# Minibinder variants against a YABBY family transcription factor

The target is a plant-specific transcription factor of the YABBY family, from Mesangiospermae.

Target sequence: MIYCHNYNHVIPCLHCHPHSYIRMVQHLIERCLLLYMNRQQCVKALAKYASIRPCITITVWRELEKENKDFFEAYFQALSLQAFYGHI

Starting binder sequence: LPNLDFHGETAEEVYSIILQVKDLFEIISAKARPGDEDVLDIYRIILRTMKRLLDYVKKSELSEEDKRVAISMINDLMSRIRAKL

Computed backbone of the complex, before any changes:
């Protein structure tokens, strides 16, 4: 009922099921977080490789930040350490 | 939200992580052009994440069958990514 093609891992389309589209964007952002990408890197990657408009990615990212402040505080600290050691 | 340090994952959670990373890799690789430096950096990052997950699985309390299946899935994905580097 929820999607026409998700049985085969097909990406949901915004036309068929907008809630599934937004959840897909959230899940892709979460995968970017596993890879320690910052917001700009995530926005660029999803735009270039998944054809997701930056405005959508930024909106979903900001909502995740609002709902998960402690996680993102730790996350940004981890990103800073990664950038520091990458210069050495 | 993802667990930034792997610990306490069930077998199903491990399989889900591998499949979601695989789906992300497939999305990116379908659009990547030869010589795309941005994609190569992403592939290296994905490989690092999969190596971390592989190390976790090997040391985990998962059953030996679940470990064998997960290790096979991770190695298959890493091999596909290395072929793109």
């Amino acid at each position: 009922m929820i999607y026409c093609h998700n049985y085969n891992h097909v990406i949901p389309c915004l036309h068929c099921h907008p809630h599934s589209y937004i959840r897909m964007v959230q899940h892709l952002i979460e995968r970017c977080l596993l890879l320690y990408m910052n917001r700009q890197q995530c926005v660029k990657a999803l735009a270039k490789y998944a054809s997701i408009r930056p405005c959508i990615t930024i909106t979903v990212w900001r909502e995740l930040e609002k709902e998960n402040k402690d996680f993102f505080e730790a996350y940004f600290q981890a990103l800073s350490l990664q950038a520091f050691y990458g210069h050495i | 939200l993802p667990n930034l340090d792997f610990h306490g994952e069930t077998a199903e959670e491990v399989y889900s992580i591998i499949l979601q990373v695989k789906d992300l890799f497939e999305i990116i690789s379908a659009k990547a052009r030869p010589g795309d430096e941005d994609v190569l950096d992403i592939y290296r990052i994905i490989l690092r994440t999969m190596k971390r997950l592989l190390d976790y699985v090997k040391k985990s309390e998962l059953s030996e069958e679940d470990k064998r299946v997960a290790i096979s899935m991770i190695n298959d994905l890493m091999s596909r990514i290395r072929a793109k580097l």

All structures and effects described here are computed rather than measured, and each outcome comes from comparing predicted interfaces.

## D23A and A32L

For the binder variant D23A/A32L, the predicted strength of binding shrinks relative to the start. The mutations remove a charge from helix 1 and enlarge a loop side chain. Neither design is placed reliably on the target, so contacts cannot explain the drop. The starting design remains the current lead.

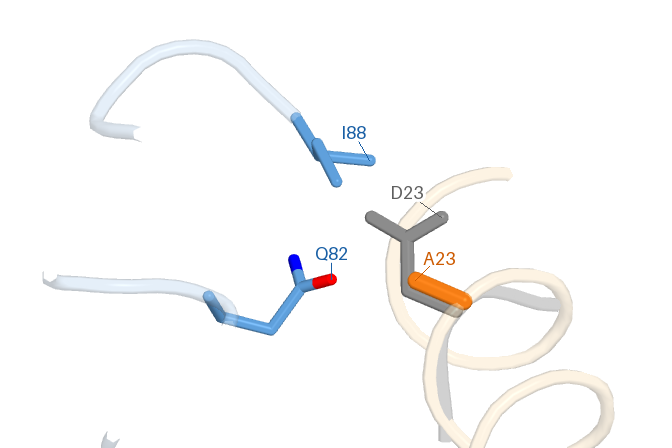
D23A near target Q82 and I88, with the old binder laid onto the new pose, the old side chain gray, the new one orange and target residues blue. Each close-up shows one of several predicted models, with close polar atoms joined by dashes; the text follows the consensus of the predictions, so the two can differ.

## K31A

The predicted affinity of the K31A variant comes out far ahead of the current lead. The binder now adopts a well-defined pose, with A31 of helix 1 against target Y49. A small nonpolar group plausibly suits that ring, but without a reliable earlier pose the lysine cannot be said to clash. K31A is carried forward.

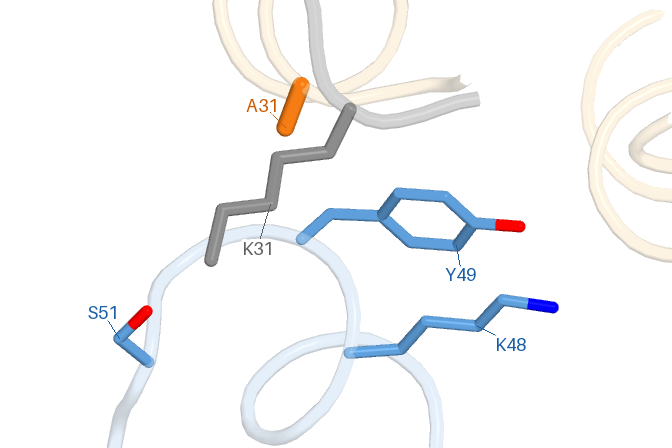
K31A with target K48, Y49 and S51.

## V39E and I45R

Compared with the current lead, the V39E/I45R variant is predicted to bind far better. Both sites are in helix 2. Where I45 touches only target L35, R45 lies against L35 and M37 and hydrogen-bonds to Q41 and the backbone of L35 and Y36. E39 keeps the valine's backbone hydrogen bond to target Y49 but loses its packing there.

Elsewhere, binder D38 gains a salt bridge to target K44, and binder T49 trades contact with target L35 for a hydrogen bond to the L34 backbone. Arginine's long stem and polar tip appear well matched to this patch, although the two mutations are not separated. Both are carried forward.

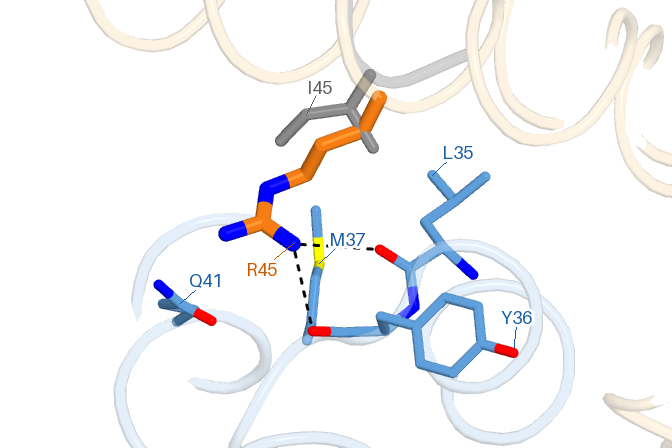
I45R with target L35, Y36, M37 and Q41.

## R45V and T49W

Introducing R45V and T49W is expected to lower binding sharply. V45 retains only the contact with target L35, and W49 rests against target L34 without the threonine's hydrogen bond. Binder L4 and R52 also lose target Y36, and binder I17 loses target L34. Lost hydrogen bonds and added bulk may both contribute, and neither mutation is kept.

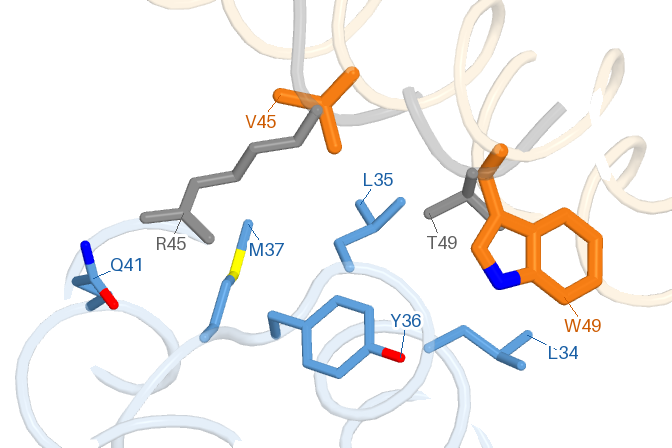
R45V and T49W with target L34, L35, Y36, M37 and Q41.

## I28V

For the I28V variant, the predicted strength of binding persists at about the same level. Valine is one carbon smaller but still reaches target Y49 from helix 1, and binder I27 now meets that tyrosine too. The extra carbon seems dispensable. The current lead is unchanged.

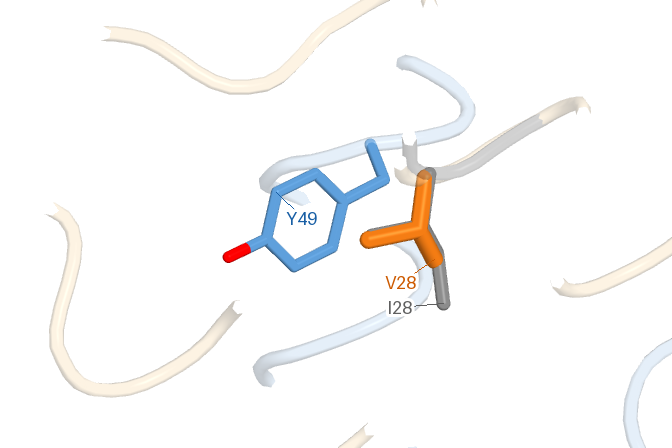
I28V with target Y49.

## L1M

The modelled affinity of the L1M variant comes out about even with the current lead. In the binder's N-terminal loop, L1 touches target N68 and F71. The longer, more flexible methionine keeps both and also reaches target E30, L33, L64 and F72. Contacts made by a chain end may be worth little if that end is mobile. L1 is retained.

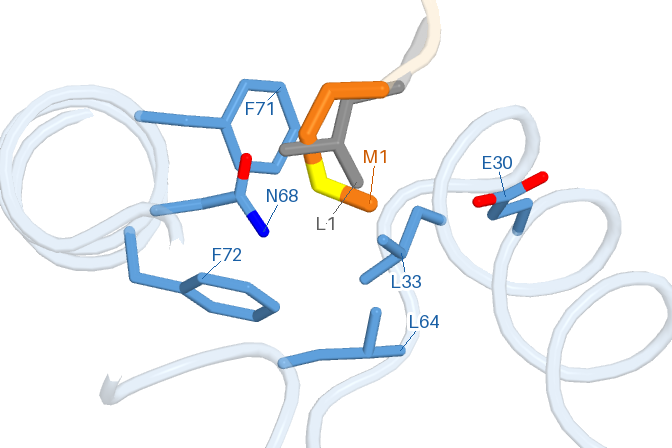
L1M with target E30, L33, L64, N68, F71 and F72.

## D5Y and I28V

Set against the current lead, the D5Y/I28V variant has roughly equivalent computed binding. Loop position 5 makes no lasting target contact as either aspartate or tyrosine, so the added ring apparently finds no partner. V28 again touches target Y49, as does binder I27, and binder L4 picks up target A74. Neither mutation is adopted.

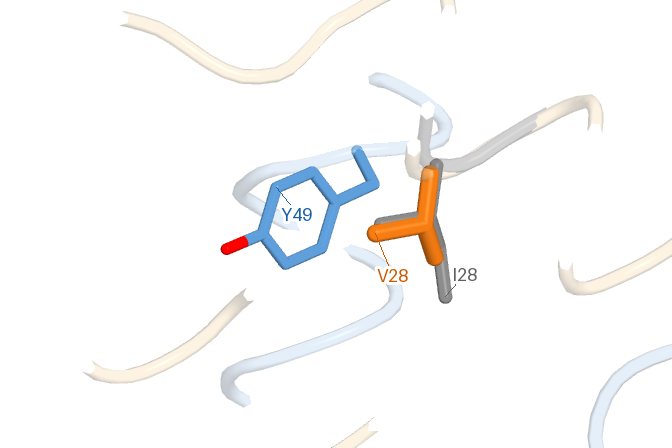
I28V in the D5Y/I28V variant, with target Y49.

## H7E and T49H

Introducing H7E and T49H is predicted to lower binding. Loop position 7 has no stable partner before or after. H49 touches target L34 but gives up the hydrogen bond to its backbone, while binder I17 and R52 lose target L34 and Y36, respectively.

The same losses accompany W49, which suggests that a ring fits here less well than a small hydroxyl side chain, though neither replacement is tested alone. The current lead stands.

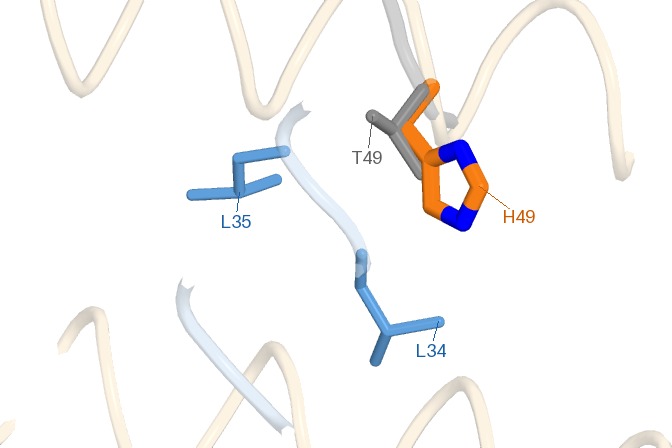
T49H with target L34 and L35.

## L1M and A31K

For the L1M/A31K variant, the computed strength of binding holds roughly steady. M1 makes the same broad contacts as before. The restored K31 lies against target Y49 and hydrogen-bonds to target S51, while binder I27 gains packing with Y49 and binder D36 loses it.

Lysine is therefore tolerated in this setting, despite the large effect of K31A on the starting design. One possibility is that position 31 matters less once helix 2 is better anchored. The current lead keeps L1 and A31.

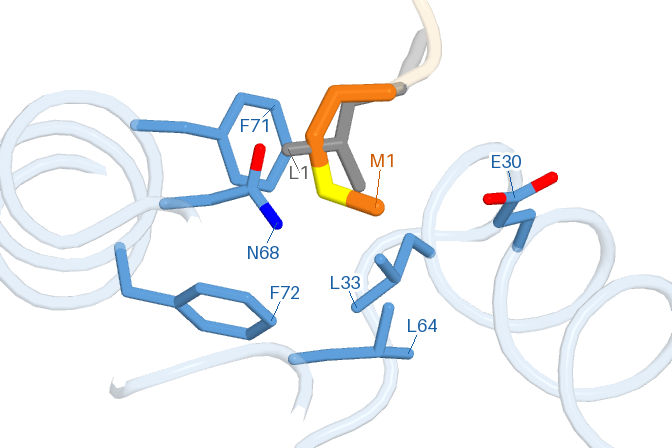
L1M in the L1M/A31K variant, with target E30, L33, L64, N68, F71 and F72.

## P2D and E39D

The predicted affinity of the P2D/E39D variant falls far behind the current lead. Loop residue P2 nestles against target L33, L34 and F71, whereas D2 finds no steady contact, and binder L4 loses target Y36. D39 forms a salt bridge with target K48 and both touches and hydrogen-bonds to target Y49, but binder D36 loses its own hold on that tyrosine.

A charge facing the hydrophobic patch is a likely cost, and competition between D39 and D36 may add to it. Both mutations are dropped.

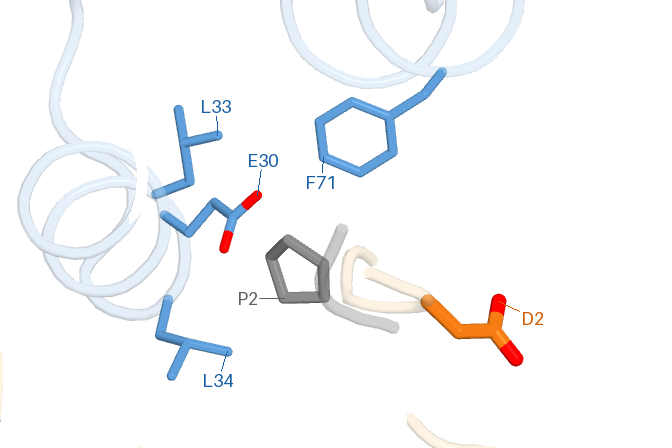
P2D with target E30, L33, L34 and F71.

## D38H and R45D

The D38H/R45D variant is predicted to bind far worse than the current lead. It no longer has a dependable placement on the target. In the current lead, D38 forms salt bridges with target K44 and K48, and R45 hydrogen-bonds to target L35, Y36 and Q41. Histidine lacks the negative charge for the first role, and aspartate lacks the reach and donor groups for the second. Either loss could unseat helix 2, and neither mutation is kept.

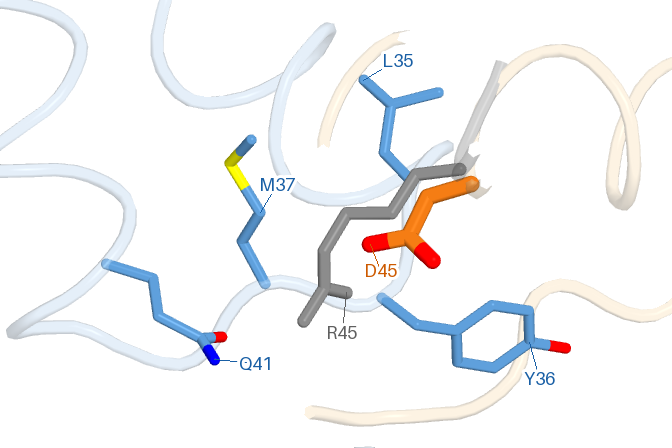
R45D, with the variant laid onto the earlier design's pose, beside target L35, Y36, M37 and Q41.

## Q20D

Introducing Q20D is expected to leave binding essentially intact. This helix 1 position keeps its packing and backbone hydrogen bond with target R31, and the aspartate adds a salt bridge to it. The cost of stripping water from the two charges may cancel their attraction. Q20 stays.

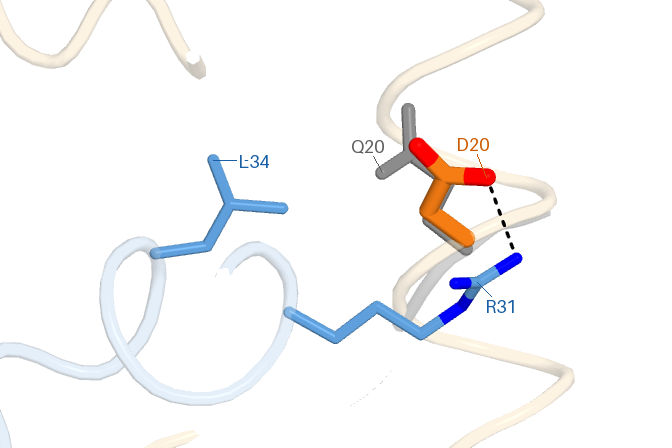
Q20D with target R31 and L34.

## V21W

For the V21W variant, the modelled strength of binding shrinks greatly. V21, in helix 1, only grazes target L34, while tryptophan contacts target R31, L34 and L35. However, binder P2, I17 and L24 lose their contacts with target L33, L34 and L35, respectively. The large ring probably acts as a wedge between closely fitted surfaces. V21 is retained.

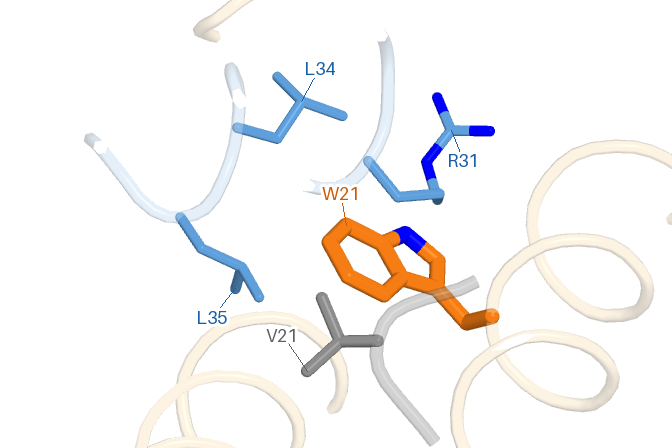
V21W with target R31, L34 and L35.

## Q20Y

The computed affinity of the Q20Y variant comes out behind the current lead. Like glutamine, tyrosine lies against target R31 and keeps the backbone hydrogen bond to it, so the contacts do not account for the decline. The mutation is not kept.

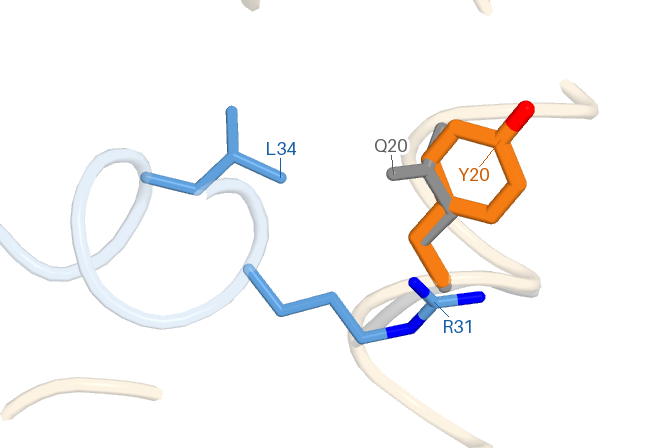
Q20Y with target R31 and L34.

## Q20D and E39M

Compared with the current lead, the Q20D/E39M variant has about equivalent predicted binding. D20 again touches target R31 and forms a salt bridge with it, this time without the backbone hydrogen bond. M39 preserves the backbone hydrogen bond to target Y49, which suggests that a negative charge is not required at that position. The current lead is unchanged.

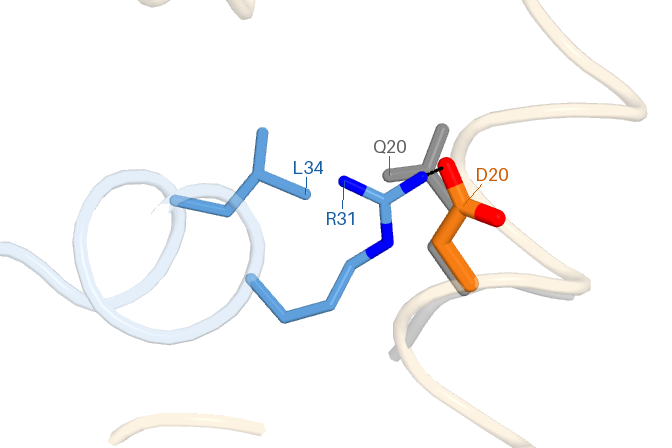
Q20D in the Q20D/E39M variant, with target R31 and L34.

## E39A and I46A

Introducing E39A and I46A is predicted to raise binding. Both mutations shorten side chains in helix 2. A39 keeps the backbone hydrogen bond to target Y49 and now also rests against that residue, while A46 still touches target L35 as the isoleucine does.

In helix 1, binder V21, L24 and I27 gain contacts with target L35, C32 and Y49, respectively. The smaller residues may let both helices settle more closely, but the gain cannot be assigned to either alone. This variant becomes the current lead.

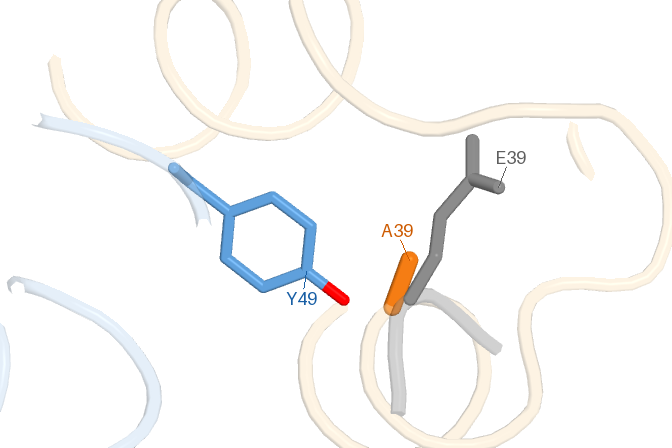
E39A with target Y49.

## D5G and I28V

For the D5G/I28V variant, the predicted strength of binding is little changed. G5, like aspartate and tyrosine, has no consistent target partner, and V28 maintains the contact with target Y49. Binder L4 gains a backbone hydrogen bond to target Y36 and binder V21 gains contact with target L34, with no evident benefit. Neither mutation is adopted.

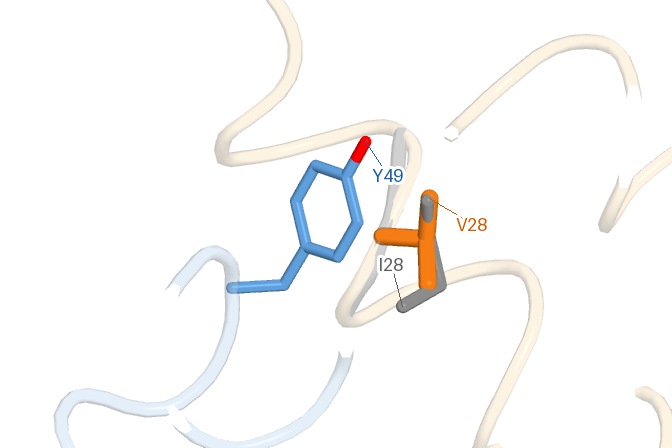
I28V in the D5G/I28V variant, with target Y49.

## Q20V and A39L

The modelled affinity of the Q20V/A39L variant comes out far behind the current lead. The mutated sites keep their partners: target R31 and L34 for position 20, and target Y49 for position 39. What disappears is the set of contacts that binder V21, L24 and I27 gain with E39A/I46A.

The branched side chains may prevent that closer fit. Size at position 39 is not a sufficient explanation, since methionine is tolerated in place of glutamate, and V20 may be responsible too. Both mutations are dropped.

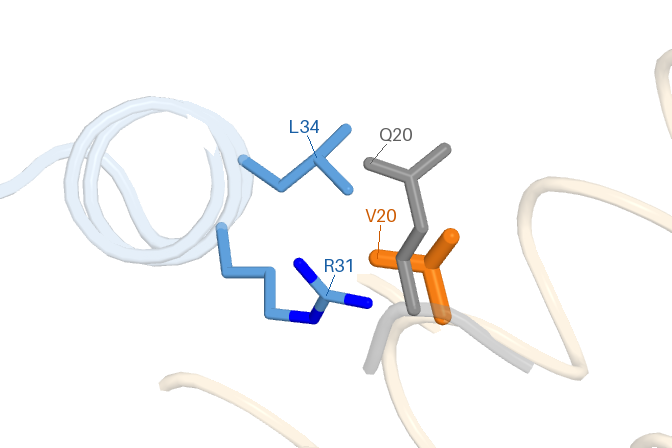
Q20V with target R31 and L34.

## Overall best design

The best design is the E39A/I46A variant, which differs from the start by K31A, V39A, I45R and I46A. It is predicted to bind far better than the start, and its interface is modelled with confidence.

Final binder sequence: LPNLDFHGETAEEVYSIILQVKDLFEIISAAARPGDEDALDIYRRALRTMKRLLDYVKKSELSEEDKRVAISMINDLMSRIRAKL

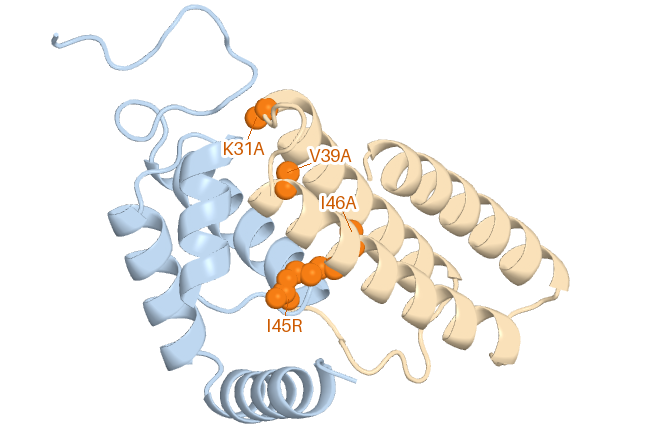
The whole final complex, with the target pale blue, the binder pale orange and side chains that differ from the start as orange spheres.

## What this target wants from a binder

The predictions favor polar anchors on helix 2: an arginine at 45 reaching target Q41 and the backbone of L35 and Y36, a threonine at 49 bonding to the target L34 backbone, and an aspartate at 38 pairing with target K44 and K48. Every variant that replaces one of these fares worse, although each carries two mutations.

Around these anchors, the predictions favor close nonpolar packing. Binder V21, L24 and A46 meet target L35, while binder I27, I28, A31, A39 and I42 surround target Y49, to which binder D36 adds a hydrogen bond. Alanines at 39 and 46 do well together, and the benefit of alanine at 31 appears to depend on context. Binder P2 and L4 cover the hydrophobic patch around target L34 and F71.

Methionine at binder position 1, tyrosine or glycine at 5, aspartate at 20 and valine at 28 make little predicted difference, even where contacts are added. The clearest things to avoid are tryptophan at 21 and tyrosine at 20. Paired mutations also argue against a negative charge at 2, a ring at 49, and valine at 20 combined with leucine at 39.